The target is a zeta toxin domain-containing protein from the fungal family Valsaceae, possibly a single domain of it.

Target sequence: MSTIQKKQSQSSTRTQPSKGQPPASTQKGIIISGFPCIGKSYLTKNKYEGRPVFDLDSSGYAKTEKGQQEYLNDVKKHAAIPRAIVLVSTHETFRKQMASNNLQYIRVFPSRDLKQEWLGRQENRAGGKDGLWKFMNDNWEMMAQIDKGFSGETSKKCVLKKGEYLGHVIPKLVGK

The site combines a helical stretch of the target, from G131 to K148, with helical residues E92, T93 and R95 and loop residues that include F35, P36, T90, H91 and G149. The binder is a 74-residue minibinder with three helices.

Starting binder sequence: QEESEEEREEREFQREMYRNILRFFAEEFREKGRPSEEELKKFLDEILDFLGHFIRFSEETYRRFLAEVKALVR

Here is the predicted structure of the unmutated complex.
Amino acid sequence: MSTIQKKQSQSSTRTQPSKGQPPASTQKGIIISGFPCIGKSYLTKNKYEGRPVFDLDSSGYAKTEKGQQEYLNDVKKHAAIPRAIVLVSTHETFRKQMASNNLQYIRVFPSRDLKQEWLGRQENRAGGKDGLWKFMNDNWEMMAQIDKGFSGETSKKCVLKKGEYLGHVIPKLVGK
Amino acid sequence: QEESEEEREEREFQREMYRNILRFFAEEFREKGRPSEEELKKFLDEILDFLGHFIRFSEETYRRFLAEVKALVR
């Protein structure tokens, strides 16, 4: 909490309007739906230029509709923090949930031709060729379908190039 | 209920993906022996996180996969 920067733009100086309350959660940060091995842990350890970075791991939530709703609520809360970078699950079901809740998110994933580089990243992270390494090796071609997304998905895409990690592309994602 | 050609292709891809996941688990468990239920759930969750771009995940789907994977290591 103490490391979160709350840089607010100028608050309104006029008297309270008669309108209802603003929406409970207004998105002010960016939400990144990141593929494995893109450097999420490194980004959270090193903070990006004073921005609060939240890695919201879905594995701590039950694999139920209730657990998914709790996860979504936490993502909304963190994304309401000015300048926040919120790292979230890549699951299609969750991306659909974000879309239906009008949350803007960016899919970050490797270029299709980077199979060997990603296998190397996983091997380094795991300290060897573990089960996920083998699965990735055998099923990489399905990566080619990530560009397509689900039917009707309009979220922004950011394709990582050779040698790139999430931290290298953040300036392009937040500068817009 | 209308199903577009794109939706049909997506559904067929989903089925192929599910089959590949089950095949992968069958091969892994034959090579390494029977995992604990906790290890199996952790491994399944890791695979689903990798394939989360294509796998429609629901509580029913998770229970079904868990049951099928358990049956493979009987």

Every structure and binding effect described here is computed, not measured. Changes always refer to the binder, and each variant is compared with the parent sequence, the best design up to that point.

Q: What happens with D49E in helix 2 and F57S in the following loop?

A: The variant underperforms in silico. Binder D49 hydrogen-bonds to target H91 and, through backbone, to T90, while binder F57 only grazes target T93. The variant cannot be placed reliably. A longer glutamate may fit the polar contacts poorly, but either change could be responsible.

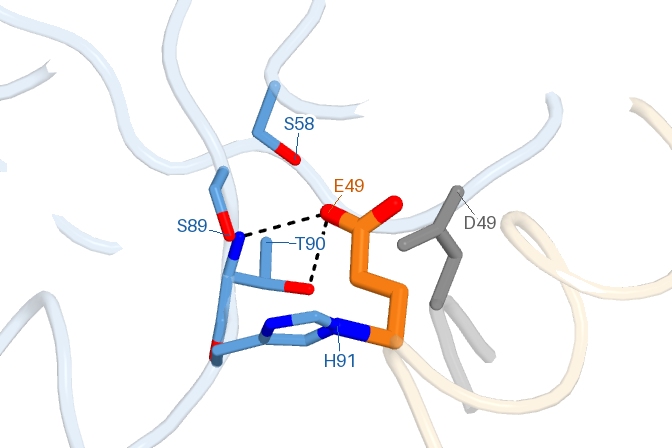
D49E near target T90 and H91, with the old side chain in gray, the new one in orange and target residues in blue. Each close-up shows one of several predicted models, with close polar atoms joined by dashes; the text follows the consensus of the predictions, so the two can differ.

Q: How does F54L, in helix 2, compare?

A: Predicted affinity is essentially unchanged, so the parent sequence stays. Binder F54 rests against target M142, M143, Q145 and I146, whereas leucine keeps only M143. Binder F50 and L51 also gain contact with M143, which may compensate, although F50 leaves target F35 and F135.

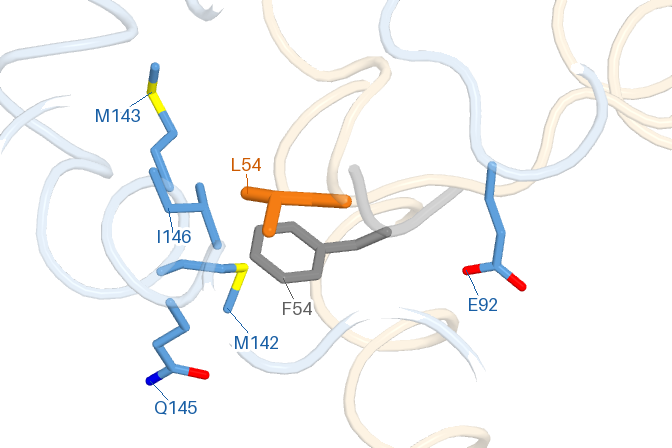
F54L with target M142, M143, Q145 and I146.

Q: What do I47T and D49V do together in helix 2?

A: Predicted affinity decreases sharply, and no dependable binding geometry emerges. Threonine puts a small polar group where binder I47 meets target F135, and valine cannot make side-chain hydrogen bonds as D49 can. Both are plausible costs, but they are not separated here.

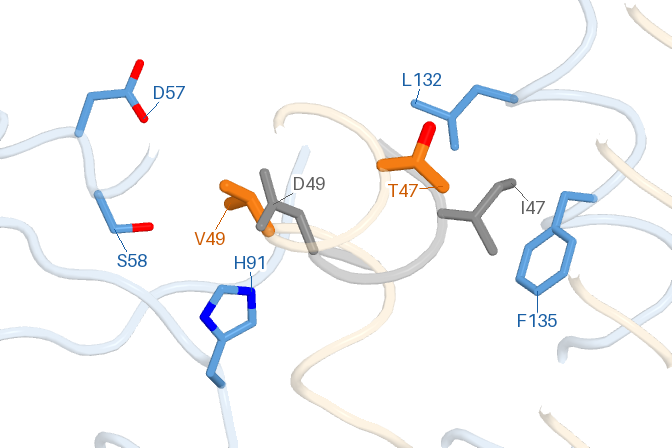
D49V and I47T near target H91, L132 and F135.

Q: What about E28D in helix 1 with F54I?

A: This pair underperforms in silico, and its placement is uncertain. Aspartate shortens the side chain that forms a salt bridge with target K134. Isoleucine replaces the ring beside target M142 and I146 with a beta-branched group. Either might weaken the fit.

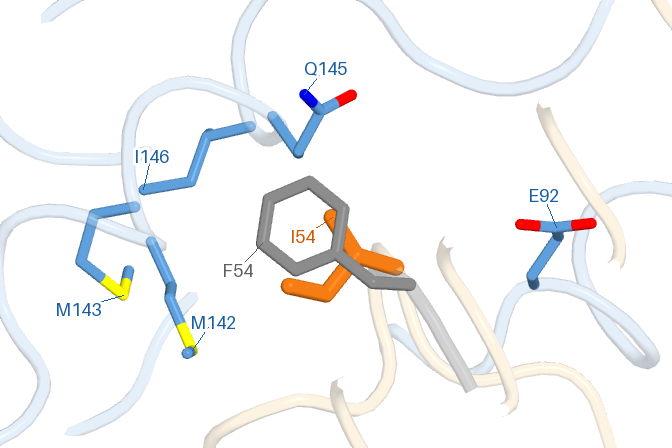
F54I with target M142, M143, Q145 and I146.

Q: How does the binder respond to F13S in helix 1?

A: It performs about the same in silico, and the change is not kept. Binder F13 lies against target M142 and Q145, while serine merely brushes Q145. The contacts do not explain why losing the ring costs so little.

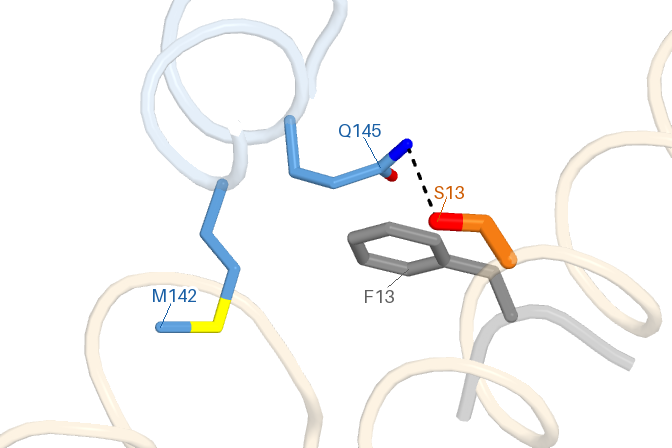
F13S beside target M142 and Q145.

Q: What follows from E10R and A26K, both in helix 1?

A: Predicted affinity increases greatly, and both changes enter the parent sequence. Binder E10 sits near target E92, one negative charge against another, and arginine turns that into a salt bridge. Position 26 has no lasting target contact before or after. The charge reversal is the likelier cause, though it is not tested alone. Binder M17 also loses contact with target M142.

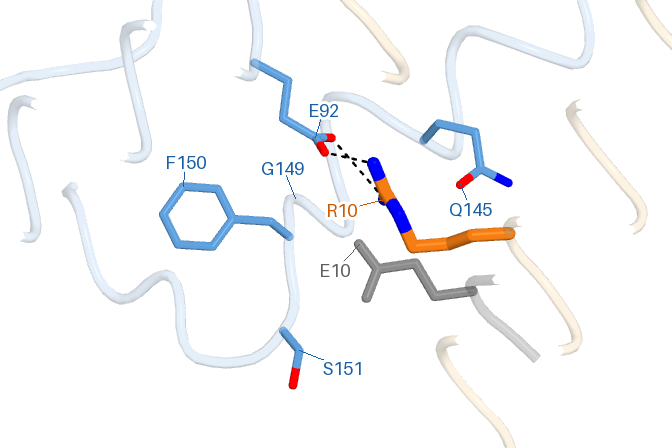
E10R with target E92, Q145, G149 and F150.

Q: What is the effect of L51V in helix 2?

A: The variant outperforms in silico and becomes the parent sequence. Valine touches target F135 just as leucine does, and binder M17 regains target M142. The smaller side chain may let its neighbors settle closer to this hydrophobic surface.

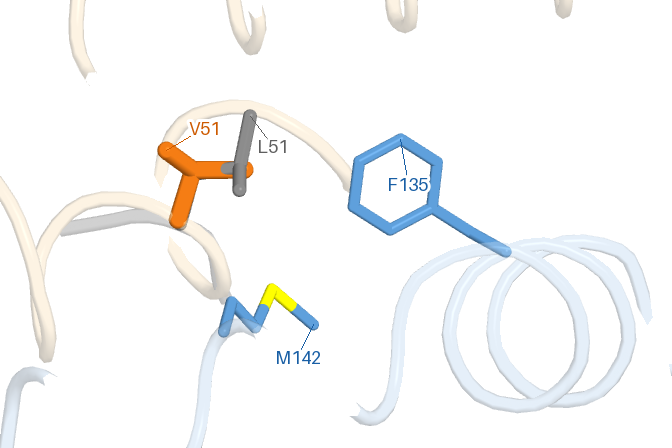
L51V beside target F135 and M142.

Q: How does F54V fare?

A: It underperforms in silico by a wide margin. In this parent sequence, binder F54 reaches target F35, M142, M143, Q145 and I146, but valine retains only Q145. The salt bridge from binder E9 to target K148 also disappears, as does a backbone hydrogen bond between binder D49 and target H91. In this setting, valine seems unable to hold the hydrophobic patch.

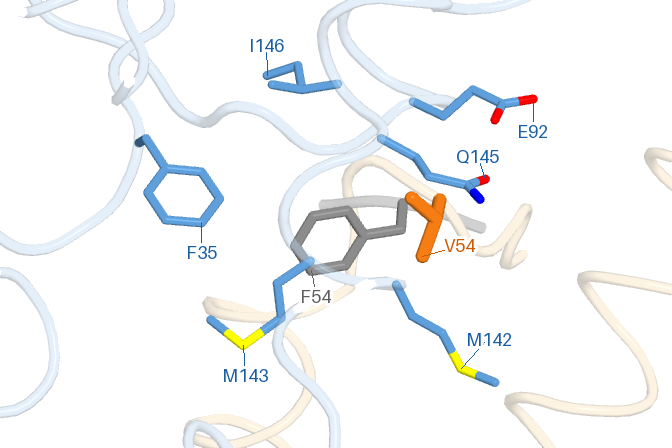
F54V with target F35, M142, M143, Q145 and I146.

Q: What does F50Y do in helix 2?

A: It brings a large decrease in predicted affinity. Binder F50 nestles among target F35, L132, F135, M136 and M142. Tyrosine hydrogen-bonds to target Q122 and R125, but the binder shifts, position 50 leaves F35, F135 and M142, and the bridge from binder E9 to target K148 breaks. Satisfying the hydroxyl appears to cost more than the new bonds return.

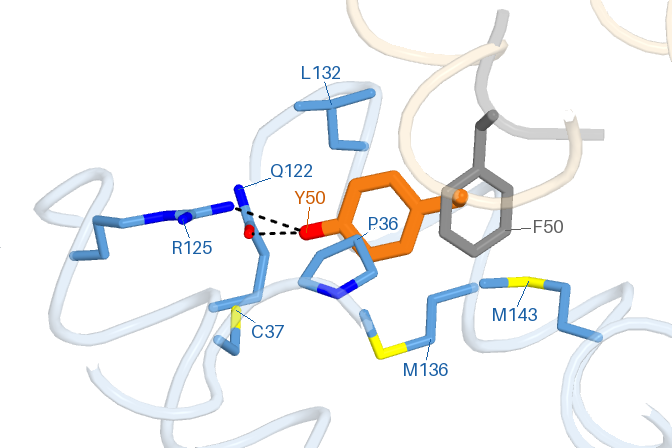
F50Y with target P36, Q122, R125, L132 and M136.

Q: And F50R?

A: Predicted affinity decreases steeply, with no trustworthy model of the complex. Arginine would bring a charge into the nonpolar pocket formed by target F35, L132, F135 and M136. Together with the tyrosine result, this suggests that the pocket prefers a purely hydrophobic occupant.

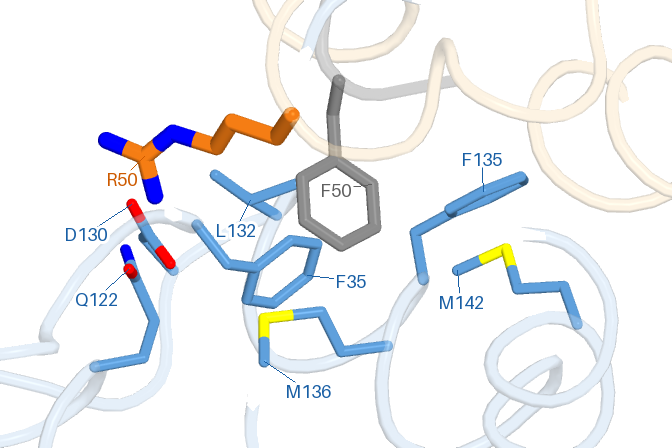
F50R laid onto the parent sequence's pose, near target F35, L132, F135 and M136.

Q: What comes of combining M17W, I47Y and F54L?

A: The combination strongly underperforms in silico, and its binding mode is unresolved. Binder M17 contacts target M142, and binder I47 contacts target L132 and F135, so larger rings could crowd both spots. F54L is neutral in an earlier parent sequence, but no single change can be blamed here.

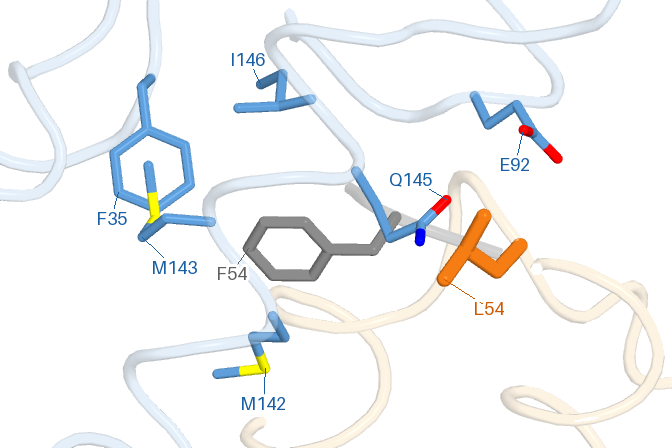
F54L laid onto the parent sequence's pose, near target F35, M142, M143 and I146.

Q: How does F13V compare?

A: Predicted affinity decreases markedly. Valine keeps the ring's contact with target Q145 and loses M142. Serine also loses M142 with no penalty, so that contact alone cannot explain the result. The different parent sequence may matter, or valine's poor fit in helices.

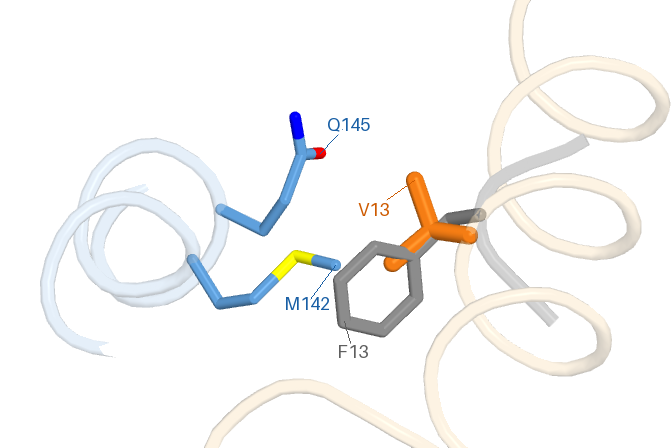
F13V beside target M142 and Q145.

Q: What happens when F54V is paired with R56S, in the loop after helix 2?

A: The pair outperforms in silico, and both changes are carried forward. Binder R56 only skims target E92 and T93, whereas serine makes side-chain and backbone hydrogen bonds with E92. V54 covers less than phenylalanine but now holds target M142 and I146, and binder R10 gains a hydrogen bond to the backbone of target G149. Since F54V alone does much worse in the same parent sequence, R56S makes the difference, perhaps by anchoring the end of the helix.

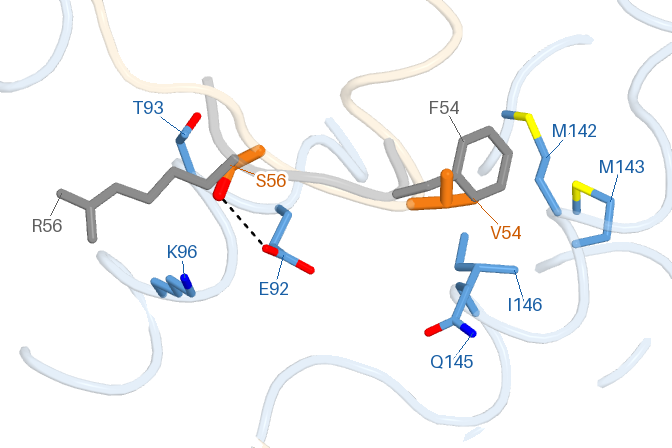
F54V and R56S with target E92, T93, M142 and I146.

Q: What does M17H do in helix 1?

A: The variant underperforms heavily in silico. Histidine still touches target M142, but binder V54 loses target I146, and binder E28 loses its bridge to target K134. A rigid polar ring probably suits this surface less well than flexible, nonpolar methionine.

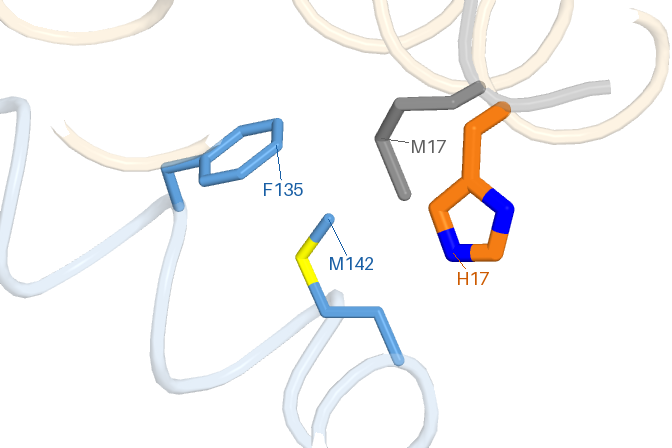
M17H beside target F135 and M142.

Q: What is the result of E6D and E28Y in helix 1 with G52E in helix 2?

A: Predicted affinity increases, and all three changes are kept. Binder position 6 remains in faint contact with target S151. Y28 trades the salt bridge for a ring lying against target G131 and K134. E52 preserves glycine's backbone hydrogen bond with target E92, and glutamate generally favors helices more than glycine does. Their individual contributions are unknown.

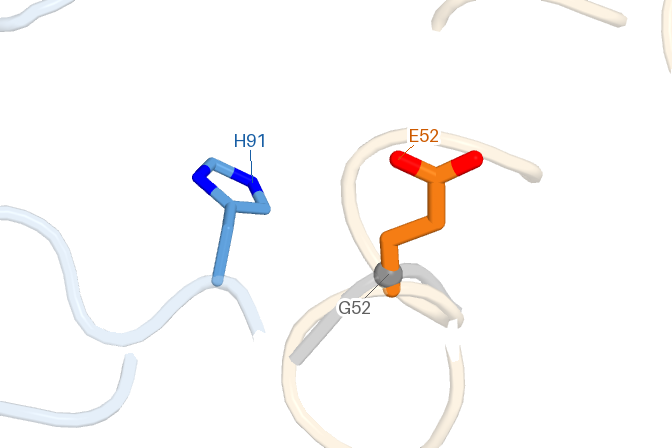
G52E near target H91.

This variant is the best overall. It carries E6D, E10R, A26K, E28Y, L51V, G52E, F54V and R56S, far outperforms the starting design in silico, and has a confidently predicted interface.

Final binder sequence: QEESEDERERREFQREMYRNILRFFKEYFREKGRPSEEELKKFLDEILDFVEHVISFSEETYRRFLAEVKALVR

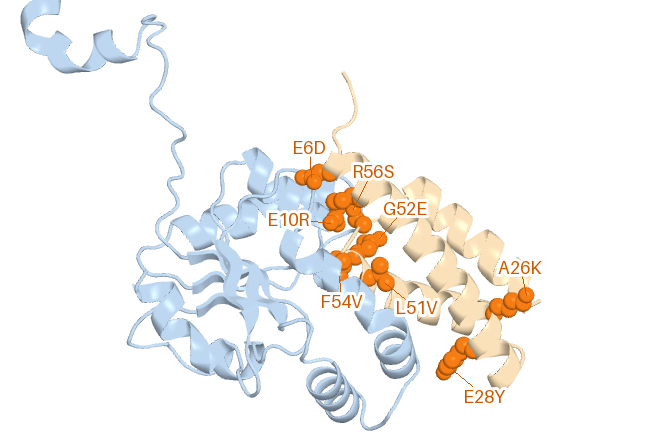
The final complex, with the target in pale blue, the binder in pale orange and side chains that differ from the start as orange spheres.

The predictions favor a hydrophobic center on this target. Phenylalanine at binder position 50 fills the pocket around target F35, L132, F135 and M136. Binder I21, F24, I47 and V51 cover target F135, while binder F13 and M17 lie against target M142. Position 54 takes a nonpolar side chain, with valine favored only alongside S56.

Around that center, the predictions favor polar partners for the target's edges. Binder R10 and S56 engage target E92, binder E9 pairs with target K148, and binder D49 and H53 hydrogen-bond to target H91. Tyrosine at position 28 is compatible with target K134. The models disfavor tyrosine or arginine at 50, histidine at 17 and valine at 13, and probably an acidic residue at 10. Replacing I47 or D49 also looks risky, although those changes appear only in combinations.